# Swapping residues in a minibinder against a *Penaeus* metalloendopeptidase

The target is a metalloendopeptidase from *Penaeus*.

Target sequence: MTYDRSKVVGRSVVPRQQKEAQEMTSLRAVLLVAAVAYGAEAASLCSGVGGCKSRQDAVDPLTKDDLGELRGENLEVAPPLEEREKLRSSSAIHPWPGAQVPYAVWGAQATKDMVETALSFLEDHTCVNFTKRDGEARYLLIKEGDGGCWTSSLGYPSSDKKVTINLGPGCVHGSQIRHEVMHALGFPHEHTRPDRADYVSIKWANIKESAKSQYYMDERYPTMEVPYDLHSIMHYGKFDFAVDKSQPTMVPDPWVDGGLGGHSLSWRDKRKVNVFYQCPDV

Starting binder, 92 residues: MKWKYIDIKYKNLDLDKKKEIVKQIIEVLLSVGGNVFVYQNGKSYEIKDSKDIEKILDKIDLKKPFTLELNSEDGVMLVSFEGNTLRIRYKD

All the structures and binding effects below are computed estimates, and only experiments could confirm them.

Design 1. The binder bearing Y10F/E69V was predicted to underperform the starting design, which therefore stayed the current lead. Y10, on the binder's first strand, had packed against target A37 and hydrogen-bonded to its backbone. E69, on strand 4, had formed a salt bridge with target R196. Neither new side chain could be placed reliably in the model. Both swaps removed polar groups that had been in use, the tyrosine hydroxyl and the glutamate charge, which may explain the loss. Since they were made together, the blame cannot be divided.

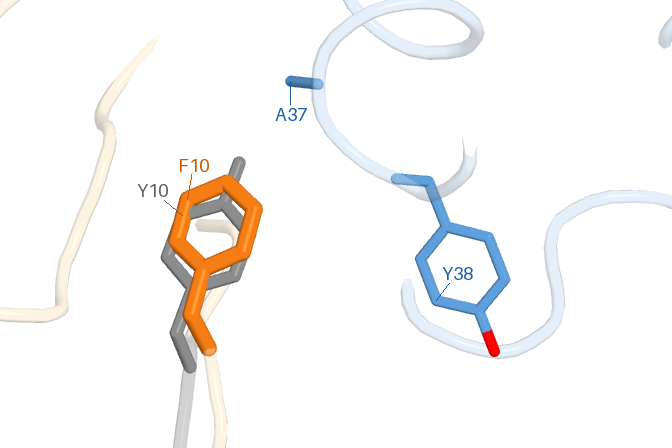
Close-up of Y10F near target residues A37 and Y38, with the old side chain in gray, the new one in orange and the target in blue, the variant laid onto the earlier design's pose. Throughout, dashed lines are the polar contacts of just the one model drawn; the discussion ignores those that don't recur across predictions.

Design 2. If L29Q/F37Y/D74G was introduced into the binder, binding to the target was predicted to weaken, so the lead did not change. L29, on helix 1, had lightly touched target V33. F37, on strand 2, had packed against W204 and Y216, and D74, in a loop, against Q22 and S26. The variant's own contacts were too uncertain to read. One plausible cost was the polar glutamine placed near greasy V33, but three swaps at once leave the cause open.

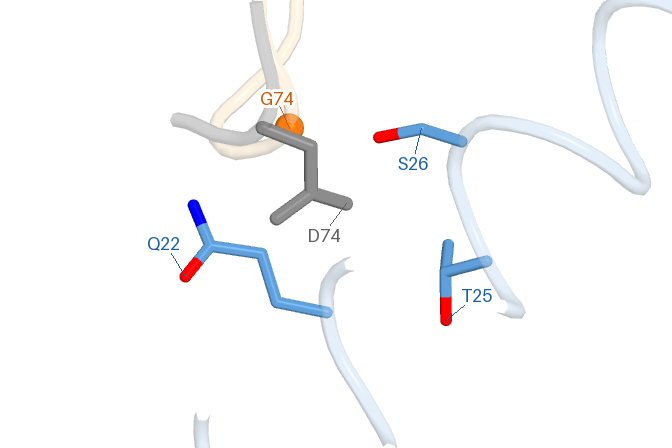
Close-up of D74G near target residues Q22, T25 and S26, the variant laid onto the earlier design's pose.

Design 3. Carrying Y10W/L29P, the complex with the target appeared less stable in the model than the current lead, and the pair was dropped. Y10 again gave up its place beside target A37, this time to a bulkier aromatic residue, while L29 sat within helix 1, close to V33. No dependable arrangement emerged for either replacement. Proline fits poorly inside a helix, so L29P may have disturbed the surface that helix 1 presents. The contribution of Y10W could not be separated from it.

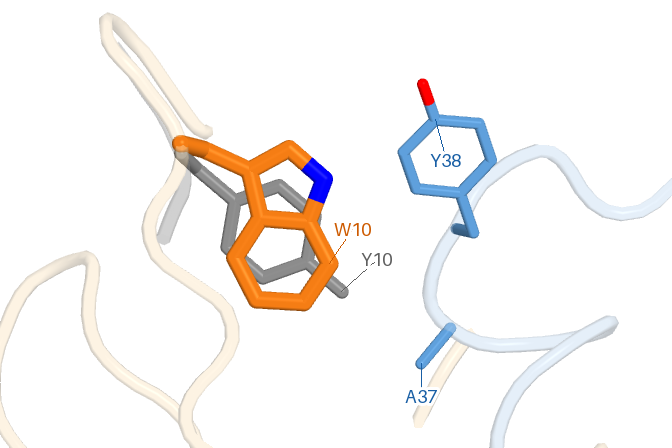
Close-up of Y10W near target residues A37 and Y38, the variant laid onto the earlier design's pose.

Design 4. D7Q/G42E probably impaired binding, according to the prediction, and the lead stayed in place. D7, on strand 1, had made light contact with target E69, R71 and L81. G42, in a loop, had sat at the edge of D218 and R220. The model gave no trustworthy view of the new contacts. Glutamine is close to aspartate in size but uncharged, so some attraction to positively charged R71 may have been lost. G42E could equally have contributed.

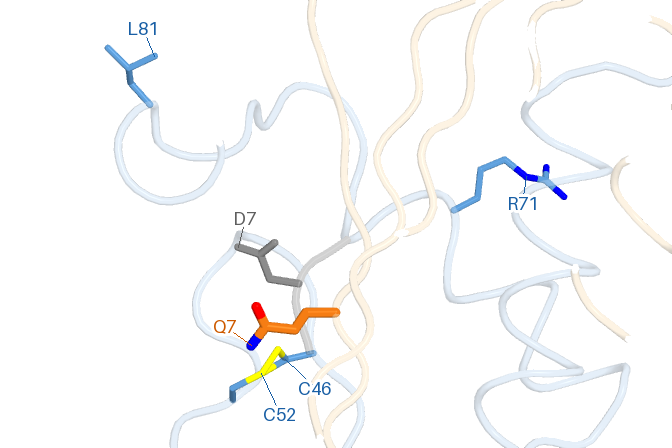
Close-up of D7Q with target residues C46, C52, R71 and L81.

Design 5. Bearing the S50P/L78E substitutions, the binder was predicted to bind the target less strongly, and neither swap was kept. S50, on the binder's second helix, had no lasting contact with the target. L78, on strand 5, had brushed against M217. How the two new residues sat remained unclear. A charged glutamate is a poor replacement for leucine beside a greasy methionine, which makes L78E a reasonable suspect, though the paired test does not prove it.

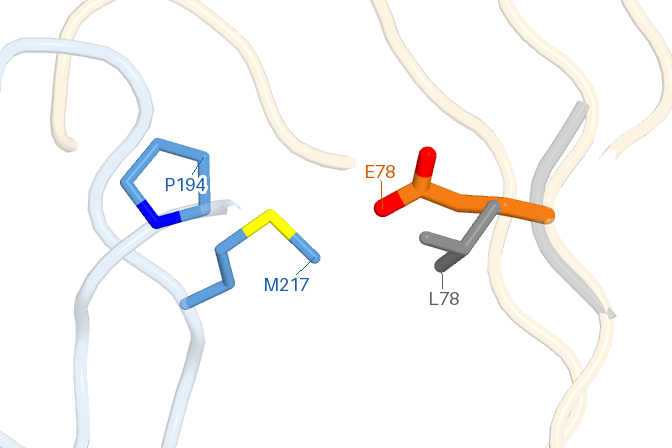
Close-up of L78E near target residues P194 and M217, the variant laid onto the earlier design's pose.

Design 6. The model said that I6T weakened the interface with the target, and the lead again carried on unchanged. I6, on strand 1, had touched target V30, L70 and R71 only lightly. The position of the threonine could not be modelled with confidence. This was a single swap, so the predicted loss belongs to position 6. Threonine is smaller and more polar than isoleucine, and probably suits the greasy neighbors V30 and L70 less well.

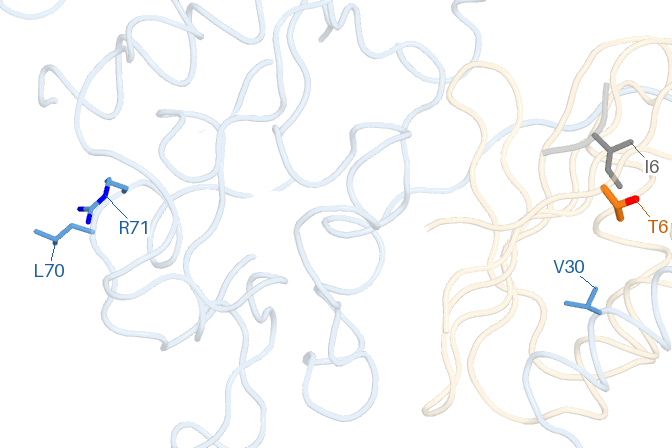
Close-up of I6T with target residues V30, L70 and R71.

Design 7. The binder bearing E69K/D74T was predicted to underperform the current lead, so both positions kept their original residues. E69 on strand 4 had paired with target R196, and loop residue D74 had rested against Q22 and S26. No settled contacts could be assigned to the variant. E69K reversed a charge, probably turning attraction to R196 into repulsion. That fits the earlier loss with E69V, although each swap at position 69 came with a change elsewhere.

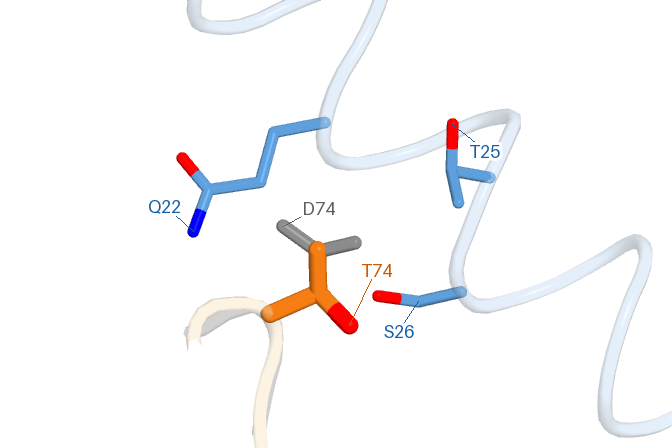
Close-up of D74T near target residues Q22, T25 and S26, the variant laid onto the earlier design's pose.

Design 8. If Y5K was introduced, binding to the target was predicted to weaken, and the lead was retained. Y5, on strand 1, had hydrogen-bonded to target E73 and packed against E73, L75, A78 and P79. The replacement's contacts could not be resolved. Lysine's positive charge might have suited E73, yet the swap gave up an aromatic ring that had been packed against several residues. The loss of that ring is the likelier reason for the weaker prediction.

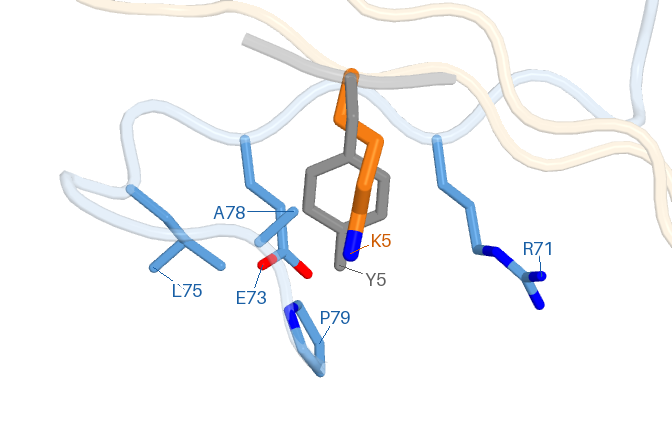
Close-up of Y5K near target residues R71, E73, L75, A78 and P79, the variant laid onto the earlier design's pose.

Design 9. Carrying N35Y, the complex with the target appeared more stable in the model than the current lead, and N35Y became part of a new lead. Position 35 lies on strand 2, where both the old asparagine and the new tyrosine packed against target W204. A larger, aromatic side chain probably makes a better partner for tryptophan. The pose also shifted. Binder Y5 gained contacts with S47 and G48, while M77 lost V33 and R87 lost a hydrogen bond to the backbone of P79, so the local change may not be the whole story.

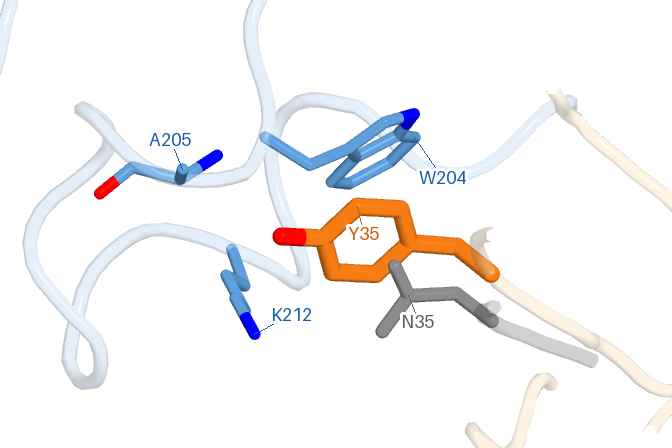
Close-up of N35Y with target residues W204, A205 and K212.

Design 10. W3K/E82D probably improved binding, by the model's estimate, and both swaps were carried forward. In the lead, strand 1 residue W3 had only grazed target E76, V77, A78 and D198. K3 packed against D198 and formed a salt bridge with it, a match of opposite charges that probably helped. Position 82, on strand 5, had no steady target contact before or after. The pose moved as well: M77 regained V33, K91 gained a salt bridge with D253, and Y5 lost its contacts with S47 and G48. The gain belongs to the pair.

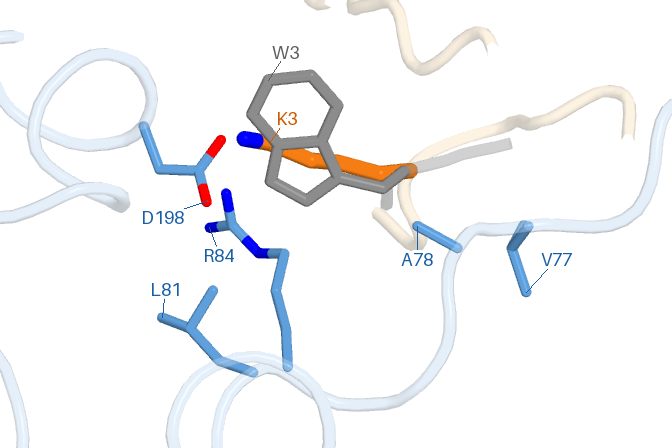
Close-up of W3K with target residues V77, A78, L81, R84 and D198.

Design 11. Bearing the S44G/N71E substitutions, the binder was predicted to bind the target more strongly, and it became the current lead. On strand 3, S44 had packed against target Y216, which G44 barely reached. On strand 4, N71 and E71 both packed against W204. Elsewhere, binder Y35 gained contact with A205, but E46 came near E209, which carries the same charge. These contacts do not clearly account for the improvement, nor do they show which swap mattered.

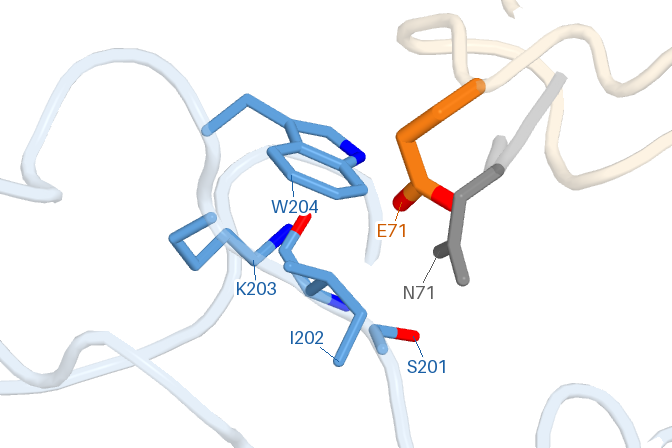
Close-up of N71E with target residues S201, I202, K203 and W204.

Design 12. The model said that V28I/Y39F/S80D strengthened the interface with the target, and all three swaps entered the lead. On helix 1, V28 had packed against L32 and V33, and the larger I28 also reached A29 and V36. On strand 2, F39 lost the hydrogen bond that Y39 had made to R196, but kept Y216 and M217 and added W204. S80, on strand 5, went from a light touch on L81 to no steady contact as D80. Added greasy contact at positions 28 and 39 may have helped, but the pose shifted and no swap was tested alone.

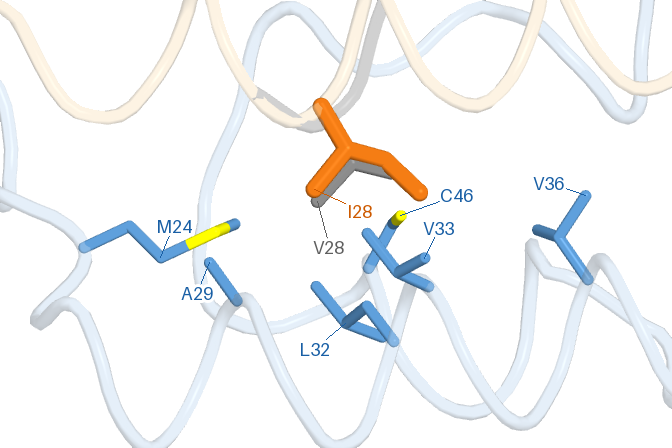
Close-up of V28I with target residues M24, A29, L32, V33, V36 and C46.

Design 13. The binder bearing M77L was predicted to underperform the current lead by a large margin, and methionine was kept. M77, on strand 5, had packed against target A29, V30 and V33. L77 held on to A29 and V30 but lost V33. After a shift in pose, Y90 gained S26 and K91 lost a hydrogen bond to the backbone of A197. Both side chains are greasy, so the difference probably lies in their shape. Even so, the few lost contacts do not fully explain so large a drop.

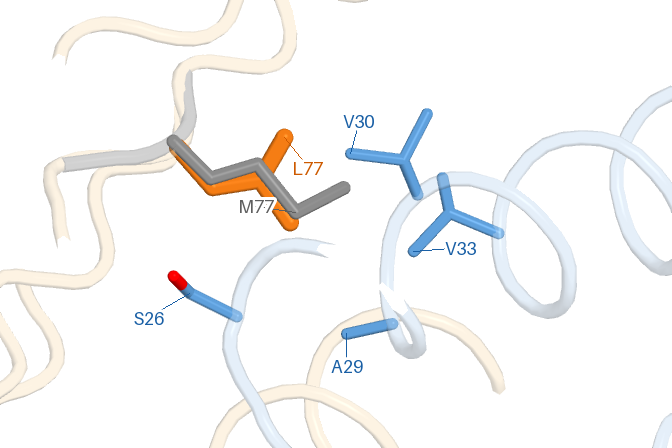
Close-up of M77L with target residues S26, A29, V30 and V33, the old binder laid onto the new pose.

Design 14. If I21L was introduced, binding to the target was predicted to stay about the same, so the lead kept its isoleucine. I21, on helix 1, had packed against target L62, whereas L21 packed against V36. The pose shifted, and binder V32 gained contact with T25. Isoleucine and leucine are alike in size and greasiness, which probably explains why one contact could stand in for another at little cost.

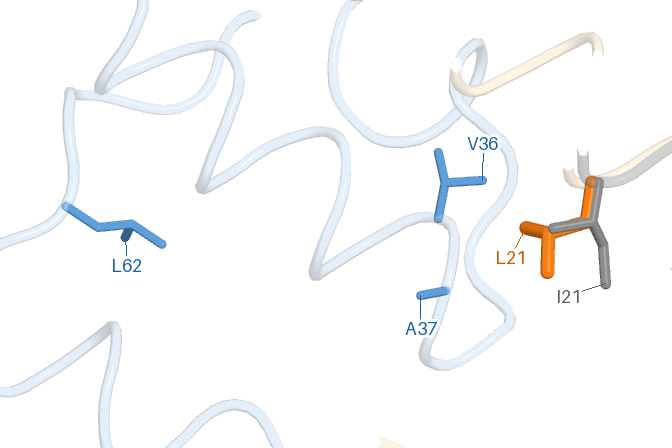
Close-up of I21L with target residues V36, A37 and L62.

Design 15. Carrying Q24R, the complex with the target appeared about as stable in the model as the current lead, and the swap was not adopted. Both Q24 and R24, on helix 1, packed against target V36. That shared contact may explain the even result. The pose shift did cost some contacts elsewhere: V32 with M24, Y90 with L27, and a hydrogen bond from D74 to the backbone of S26. None of this changed the overall prediction noticeably.

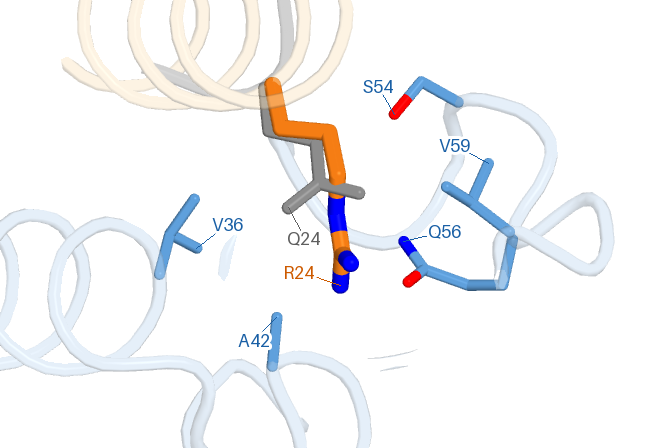
Close-up of Q24R with target residues V36, A42, S54, Q56 and V59.

Design 16. D7K probably impaired binding, on the model's estimate, and D7 stayed in the lead. In that lead, D7 on strand 1 had shared a backbone-to-backbone hydrogen bond with target R71. K7 kept no steady contact with the target, and Y90 lost L27 as the pose shifted. Placing a positive charge near R71 was probably unfavorable. D7Q had also come with a predicted loss, though G42E was present in that design.

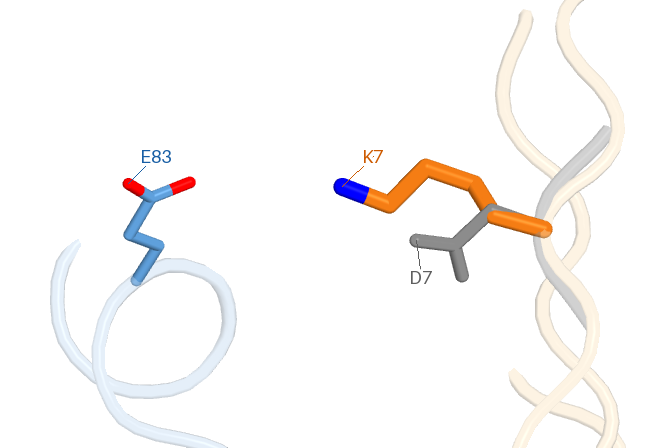
Close-up of D7K with target residue E83, the old binder laid onto the new pose.

Design 17. Bearing the F37I substitution, the binder was predicted to bind the target more strongly, and the swap was carried forward. Both F37 and I37, on strand 2, packed against target W204 and Y216. Y5 gained a backbone-to-backbone hydrogen bond with E73 and packing on A78 and P79. In exchange, Y35 lost A205, and E46 lost both its salt bridge with K212 and its unfavorable closeness to E209. A smaller greasy side chain seems to suit this spot, perhaps by letting neighboring contacts settle.

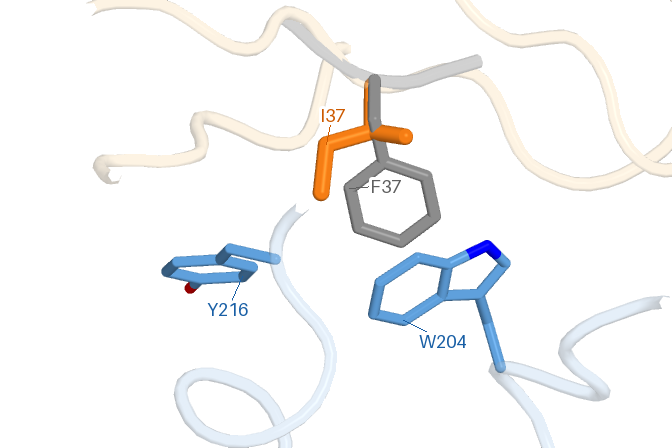
Close-up of F37I with target residues W204 and Y216.

This last lead was the best design overall, and its predicted binding was far stronger than the starting binder's. It carries W3K, V28I, N35Y, F37I, Y39F, S44G, N71E, S80D and E82D.

Final binder: MKKKYIDIKYKNLDLDKKKEIVKQIIEILLSVGGYVIVFQNGKGYEIKDSKDIEKILDKIDLKKPFTLELESEDGVMLVDFDGNTLRIRYKD

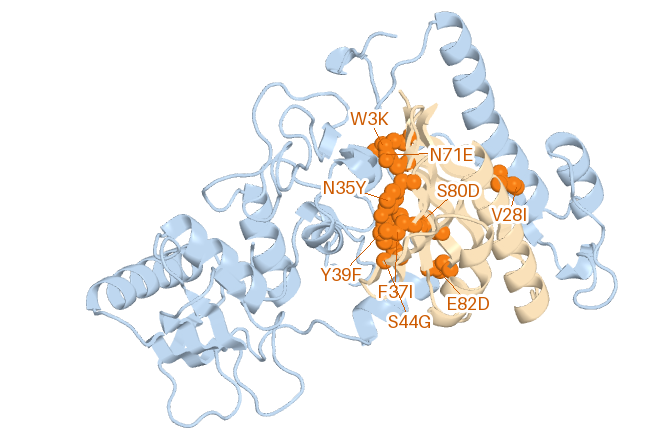
The whole final complex, with the target in pale blue, the binder in pale orange and the side chains that differ from the start shown as orange spheres.

What does this target want from a binder? The predictions favor greasy side chains on helix 1 and strand 5 against the target's A29, L32, V33 and V36. Isoleucine at binder position 28 and methionine at 77 fill those roles in the final model. Position 77 is the most sensitive one tested, since even leucine came with a large predicted loss. Positions 21 and 24 looked more tolerant.

Around target W204 and Y216, the final model uses Y35, I37 and F39. Tyrosine at 35 and isoleucine at 37 each gained support from a single swap, while phenylalanine at 39 was tested only in company. E71 sits nearby, and in the final model it forms a salt bridge with target K203, though its own share of the gain is unknown.

On strand 1, the predictions favor keeping Y5 for its aromatic packing and its link to E73, I6 for its greasy character, and D7 near R71. Y10 is also best left alone, with the caution that both of its replacements were tested alongside other changes. K3 suits the acidic patch around E76 and D198, although its benefit was never separated from that of E82D.

Charge deserves a check at every position. Negative residues look sensible near R71, R84 and R196, and in the final model D80 forms a salt bridge with R84. The predictions advise against a positive charge at position 7 and, less certainly, against losing the negative one at 69. They also give reason to avoid proline within helix 1, a charge at position 78 and changes to D74, but those warnings come from combined swaps and remain tentative.